Tuning a minibinder against a putative nickel-responsive regulator

The starting design is a 92-residue minibinder that lays two helices across a largely helical, positively charged face of its target, a putative nickel-responsive regulator from the PVC group. Every structure and binding effect described here is inferred by computation, and none is measured.

Target sequence: MKKSNTTAEAGIARLSLSLPNGLAAALDGLVKDKGAASRSALVADLVRDAVTEHRSRKGRQKIAGTVTLVYDHHARNLQAKLTDLQHGAEGLIVSVMHVHLSHHDCLEVLAVRGAAHKVRTLADRLGAVRGVKHAKLTITTTAEHQGQP

Starting binder sequence: SKLDEIIEEAMEEIVDAMYKPFDALEEKIEKLEEYIEALEAAGVSASSKEMREARKLLAKLLKRFDKMDDEFNDAMEAYLAFVRAKRRRANQ

Predicted starting complex, target first:
């Protein structure tokens, strides 16, 4: 057992979090609705799920999914960068849906398929483009998925 | 700010520089996988010396790929974290 200054507690870390009041109330509602043993237990489950999904975007296994983008249509350099990135990823993109949400916001959904690391890299690069407000990769897995866990 | 732009550009360059050797390694792995598949299709025994050596090399390259994948993901995540922080400040 290490000294207090360098002690790693056995599997438990203590954290302090600040949440907006509305979100904190929503979290407590979720705890109740899911029947979680405690707030900490639900938060641990949520974090575990997010970490697991993040890690499933790695490696060479073939995945399918979507990349959802929301961006400002008026940002001129934005369209050129998005087009360049999508052209470089032509083998990953199965189809594209484009929707004008408002005068300033466009929604674009890319159906993607390919090696997990390539799909994640595409999503990350799109999300880094100036003018992109939101970018989300959602991985779709079937019961017959044969990739390594 | 101008410092933010300089930092963002530098991080993008680092990520881009890491990608080329990572992509090159995957190409070599793919070629080796194709070679192994061709041996299997030709009926070469899984226990033959040629097959064992090819699979041993593949395992070594896959281990290197996993390490480079981790390093690249770490760099990309740092880059995205910076971009997101910059966006939050710009919206203030």
């Amino acid at each position: 057992m290490k000294k207090s200054n360098t002690t790693a507690e056995a599997g438990i870390a203590r954290l302090s979090l600040s949440l907006p009041n509305g979100l904190a109330a929503a979290l407590d509602g979720l705890v109740k609705d899911k029947g979680a043993a405690s707030r900490s237990a639900l938060v641990a489950d949520l974090v575990r799920d997010a970490v697991t999904e993040h890690r499933s975007r790695k490696g060479r296994q073939k995945i399918a999914g979507t990349v959802t983008l929301v961006y400002d249509h008026h940002a001129r350099n934005l369209q050129a960068k998005l087009t360049d990135l999508q052209h470089g990823a032509e083998g990953l993109i199965v189809s594209v849906m484009h929707v004008h949400l408002s005068h300033h916001d466009c929604l674009e959904v890319l159906a993607v398929r390919g090696a997990a690391h390539k799909v994640r890299t595409l999503a990350d690069r799109l999300g880094a483009v100036r003018g992109v407000k939101h970018a989300k990769l959602t991985i779709t897995t079937t019961a017959e998925h044969q990739g390594q866990p | 700010s101008k410092l933010d732009e300089i930092i963002e550009e530098a991080m993008e360059e680092i990520v881009d520089a890491m990608y080329k050797p990572f992509d090159a390694l995957e190409e070599k792995i793919e070629k080796l996988e194709e070679y192994i598949e061709a041996l299997e299709a030709a009926g070469v025994s899984a226990s033959s010396k040629e097959m064992r050596e090819a699979r041993k090399l593949l395992a070594k390259l896959l281990k290197r790929f996993d390490k480079m994948d981790d390093e690249f993901n770490d760099a990309m995540e740092a880059y995205l974290a910076f971009v997101r922080a910059k966006r939050r400040r710009a919206n203030q």

On the binder's first helix, E12 and D16 form salt bridges with target K81 and R125 respectively, while E26 and E33 both pair with target R60. Binder F22 and F65 rest against target H117. Along the second helix, F72, M76, Y79 and L80 cover the target helix bearing T121, D124 and A128, while binder D69 and R87 hydrogen-bond to the target backbone at either end.

Each candidate carries one mutation in the template, the best binder so far, which is initially this design.

What happens when E33Y puts an aromatic ring in place of an acid on the first helix?

Result: The candidate ranks far lower, and the template stands. The glutamate pairs with R60 in a target loop, whereas the tyrosine variant cannot be placed reliably on the target. Losing that charge pairing is a plausible cause.

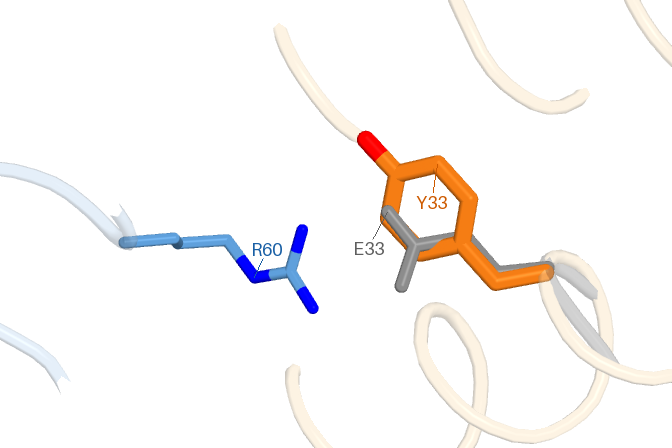
E33Y, overlaid on the template's pose near target R60, with the old side chain gray, the new one orange and the target blue. Throughout, dashed lines are the polar contacts of just the one model drawn; a bond that most other predictions lack is treated as absent in the text.

Does the smaller side chain of L80V matter on the second helix?

Result: The ranking hardly moves, so leucine stays. Leucine lies against target D124 and A128, while valine only grazes D124. Binder I29 gains contact with target R60, which may offset the loss.

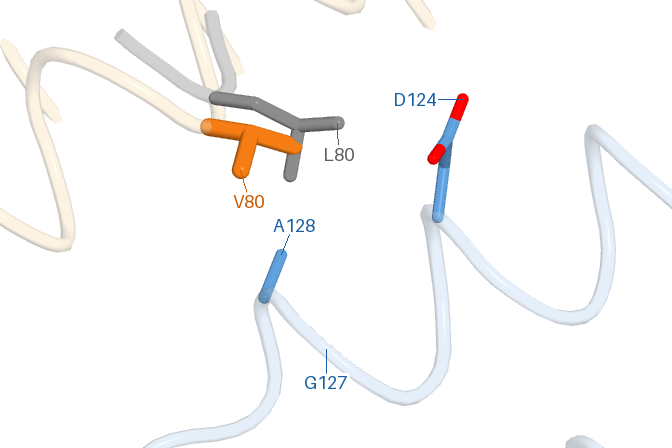
L80V beside target D124, G127 and A128.

How does N73F, a large nonpolar residue for a small polar one, fare on the same helix?

Result: It scores above the template and replaces it. Asparagine scarcely reaches target K58 and R120, but phenylalanine settles against both, and against target H54. Lysine and arginine have long hydrocarbon stems, which probably give the ring a useful surface.

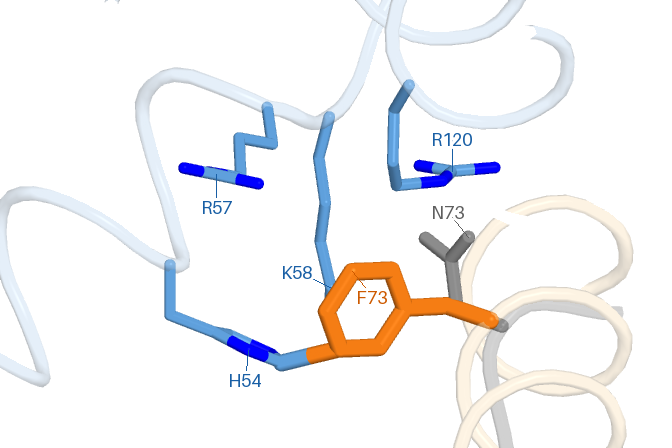
N73F among target H54, R57, K58 and R120.

What does a phenylalanine do two turns farther along, in L80F?

Result: The modelled interaction gets much weaker, and the mutation is dropped. Leucine fits against target D124 and A128, but with the ring no dependable arrangement emerges. It may be too bulky to sit so near the target helix.

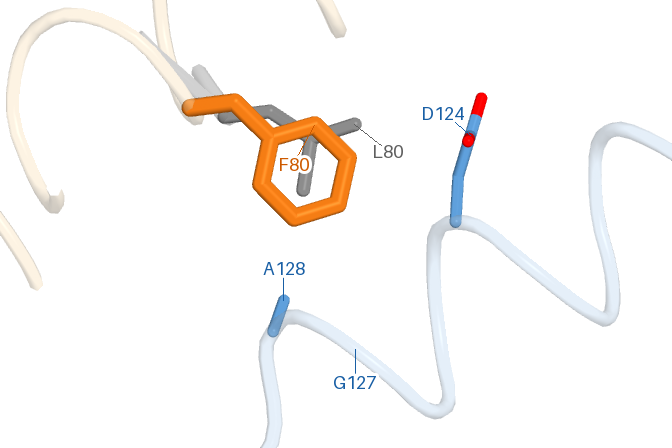
L80F with target D124, G127 and A128.

What if F65R exchanges a second-helix ring for a positive charge?

Result: This candidate is far inferior by the score and is set aside. Phenylalanine nestles against target G59, R60 and H117, whereas the arginine variant's placement is uncertain. It likely gives up that packing while bringing like charge toward target R60.

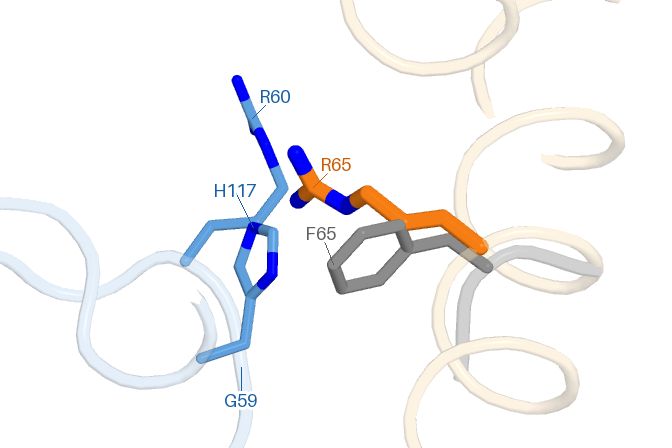
F65R, overlaid on the template's pose near target G59, R60 and H117.

How does trading one ring for another, F22H, play out on the first helix?

Result: It scores far below the template, which keeps F22. Both rings lean on target H117, so the contacts do not explain the drop. Histidine's greater polarity may suit this spot poorly.

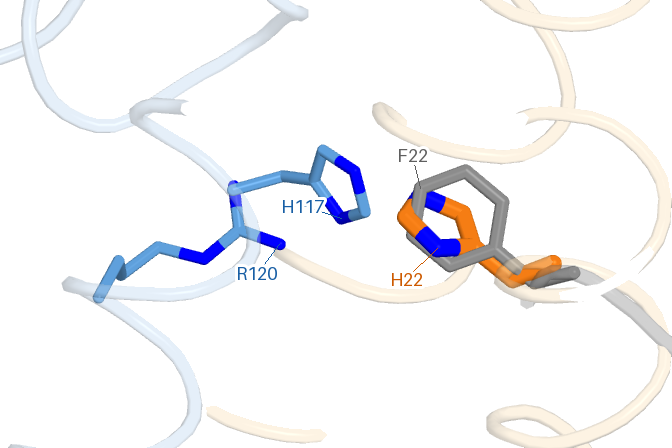
F22H next to target H117 and R120.

What comes of V83W, late in the second helix?

Result: The candidate ranks much lower, so valine remains. Valine sits against target A128, and tryptophan leaves the binder without a convincing docked position. Alanine allows helices to approach closely, perhaps too closely for an indole.

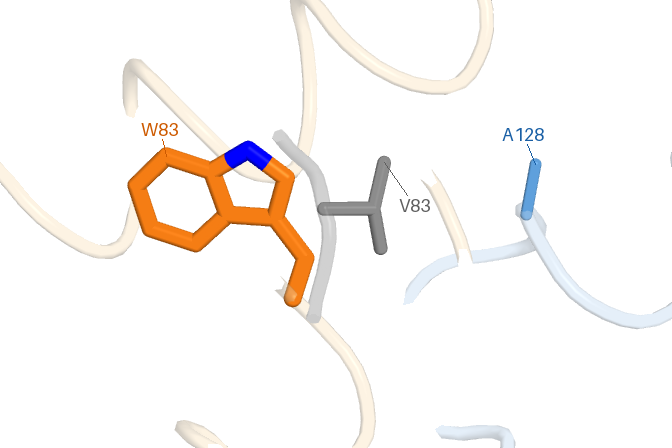
V83W opposite target A128.

What if E33D keeps the charge on the first helix but shortens the side chain?

Result: The modelled interaction gets weaker, and E33 is retained. Aspartate still forms the salt bridge with target R60, and binder E26 adds packing against that arginine, so no lost contact accounts for the decline. Glutamate's length may allow a better geometry.

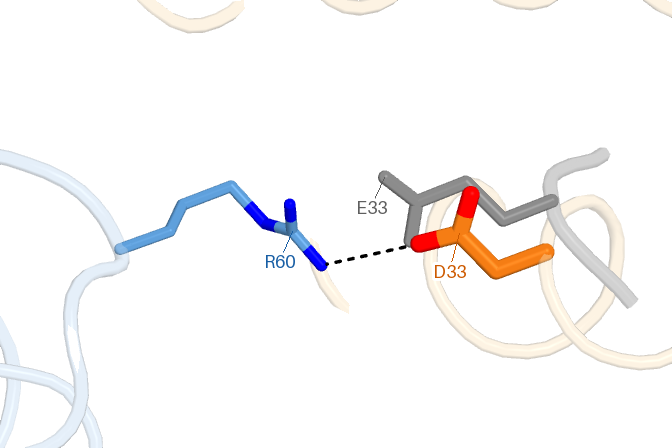
E33D alongside target R60.

How does Y19Q, a flexible amide for a first-helix ring, compare?

Result: It ranks higher and becomes the template, with N73F carried along. Tyrosine rests on target T121 and R125, whereas glutamine hydrogen-bonds to R125. Binder M76 also gains contact with that arginine, though binder E12 loses its salt bridge to target K81. The new arrangement around the arginine seems to outweigh the losses.

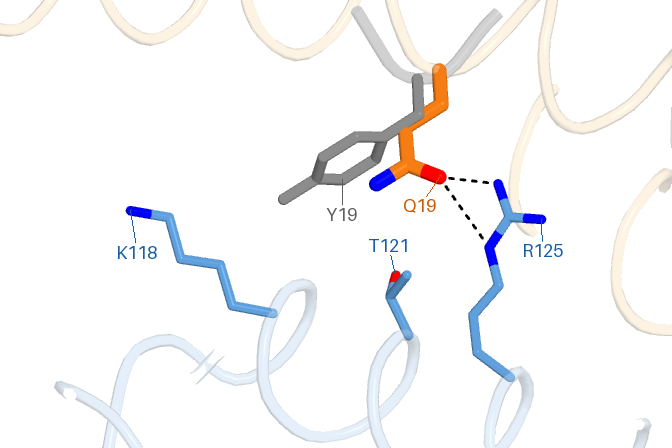
Y19Q near target K118, T121 and R125.

What does one extra methylene do in D69E, on the second helix?

Result: This candidate is superior by the score, so D69E joins the template. Glutamate preserves the hydrogen bond to the backbone of target G59 and also lies along target K58. Binder F73 shifts from target K58 to H117 and T121, and binder E12 regains target K81. The longer reach may let the whole binder seat more comfortably.

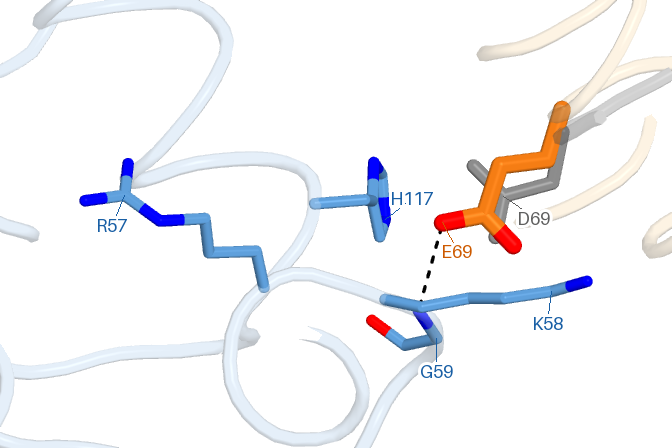
D69E amid target R57, K58, G59 and H117.

And the opposite exchange, E26D, on the first helix?

Result: It scores about level with the template, which is unchanged. Either acid pairs with target R60 and both hydrogen-bonds to and rests against target H117. Aspartate adds a salt bridge to target K118, while binder I29 and F65 pick up target R60 and G59 respectively. These extra contacts bring no clear predicted benefit.

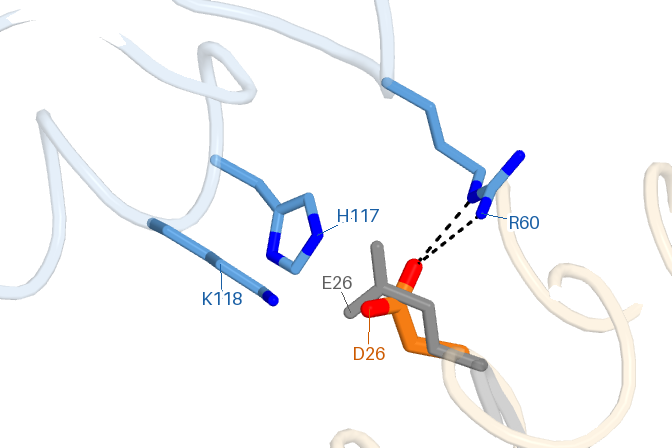
E26D with target R60, H117 and K118.

What about shortening the acid one turn along, with E30D?

Result: The modelled interaction is essentially unchanged, and E30 stays. Glutamate only brushes target R60 and K118. Aspartate forms a salt bridge with R60, and binder F65 gains contact with target G59. Since binder E26 and E33 already engage that arginine, another acid may add little.

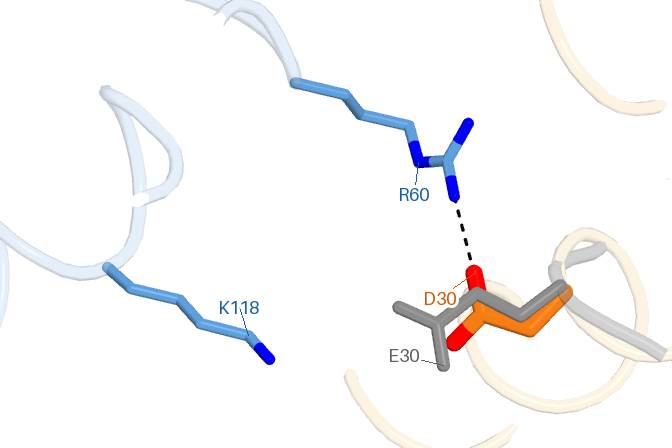
E30D beside target R60 and K118.

How does L80F behave now that the template includes Y19Q and D69E?

Result: Once more it ranks far lower and is discarded. This time the ring can be located, against target G127 and A128, and it lacks leucine's contact with target D124. That is consistent with a side chain too large for leucine's place.

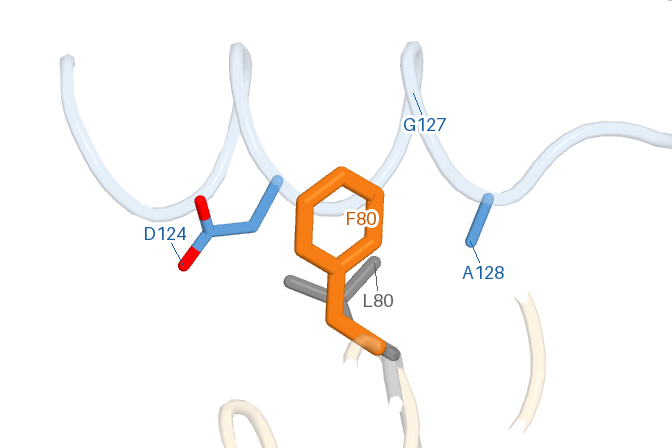
L80F near target D124, G127 and A128.

What does V83Y, with a smaller ring than tryptophan's, do on the second helix?

Result: The candidate scores far below the template and is not kept. Valine now only skims target A128, yet tyrosine yields no trustworthy model of the complex. Both aromatic replacements suggest that even a lightly touching position can be short of room.

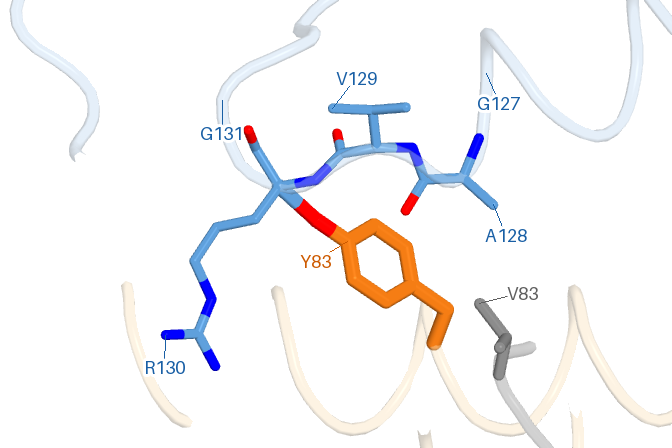
V83Y with target G127, A128, V129, R130 and G131.

What happens when F73Q turns the ring introduced earlier into an amide?

Result: The two rank about equally, and the template keeps F73. Phenylalanine contacts target H117, R120 and T121, while glutamine lies along R120 and hydrogen-bonds to it. Given the shorter asparagine's showing, reaching that arginine may matter more than being aromatic.

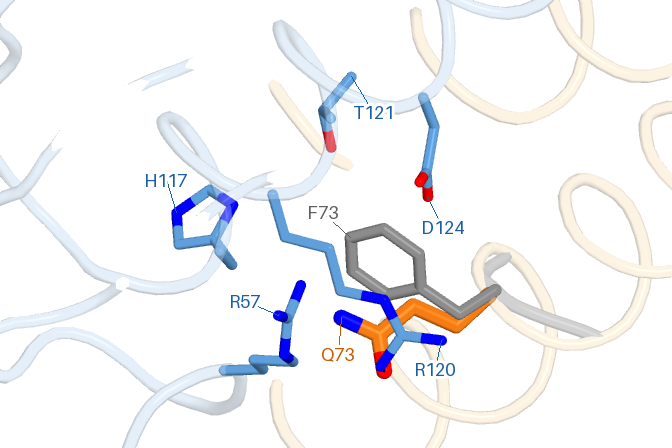
F73Q among target R57, H117, R120, T121 and D124.

How does M76V, a short branched side chain for a long flexible one, affect the second helix?

Result: It is inferior by the score, so methionine stays. Methionine spans target D124 and R125, but valine reaches only D124. The lost contact is a likely cause, and valine's lower helix propensity may contribute.

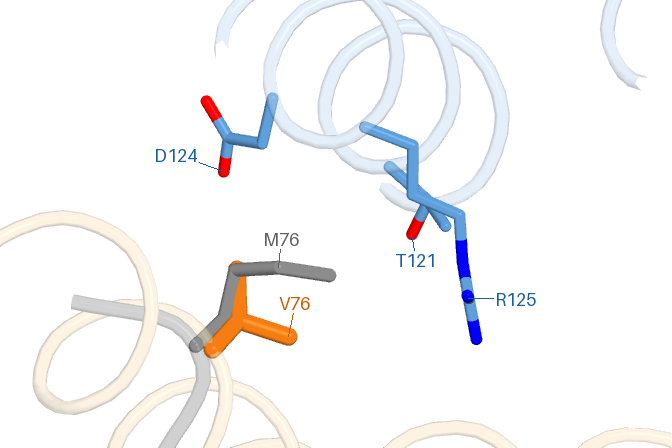
M76V next to target T121, D124 and R125.

The best design of the series combines Y19Q, D69E and N73F. It ranks far higher than the start, and its interface is predicted with confidence.

Final binder sequence: SKLDEIIEEAMEEIVDAMQKPFDALEEKIEKLEEYIEALEAAGVSASSKEMREARKLLAKLLKRFDKMEDEFFDAMEAYLAFVRAKRRRANQ

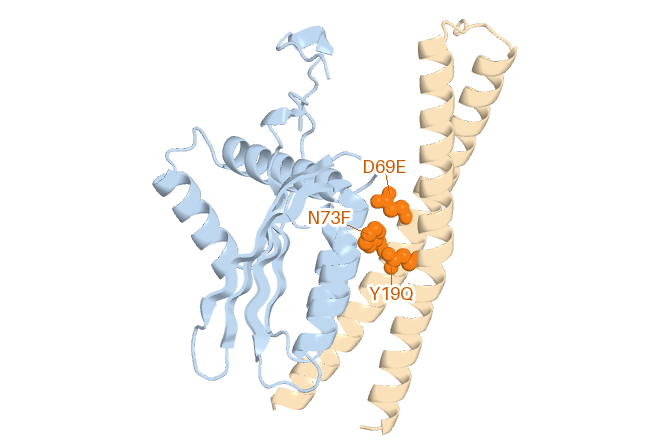
The whole final complex, with the target pale blue, the binder pale orange and the side chains of Y19Q, D69E and N73F as orange spheres.

For this target, the predictions favor acids arranged around a nonpolar core. In the final model, binder E26 and E33 pair with target R60, and binder E5, E12, D16, D70 and E77 pair with target R130, K81, R125, K58 and R120 respectively. Glutamate is preferred to aspartate at binder positions 33 and 69, while either serves at 26 and 30.

In the core, they favor phenylalanine at binder positions 22 and 65 against target H117, phenylalanine or glutamine at binder position 73 to reach target R120, and binder Q19 and a long M76 to meet target R125. Binder F72, Y79 and R87 also line the interface but are untested. Near target A128, modest side chains rank best: leucine or valine at binder position 80, and valine at 83. The changes to avoid in the binder are aromatic bulk at 80 or 83, a polar or positive replacement for F22 or F65, a shorter side chain at 76, and loss of the acid at 33.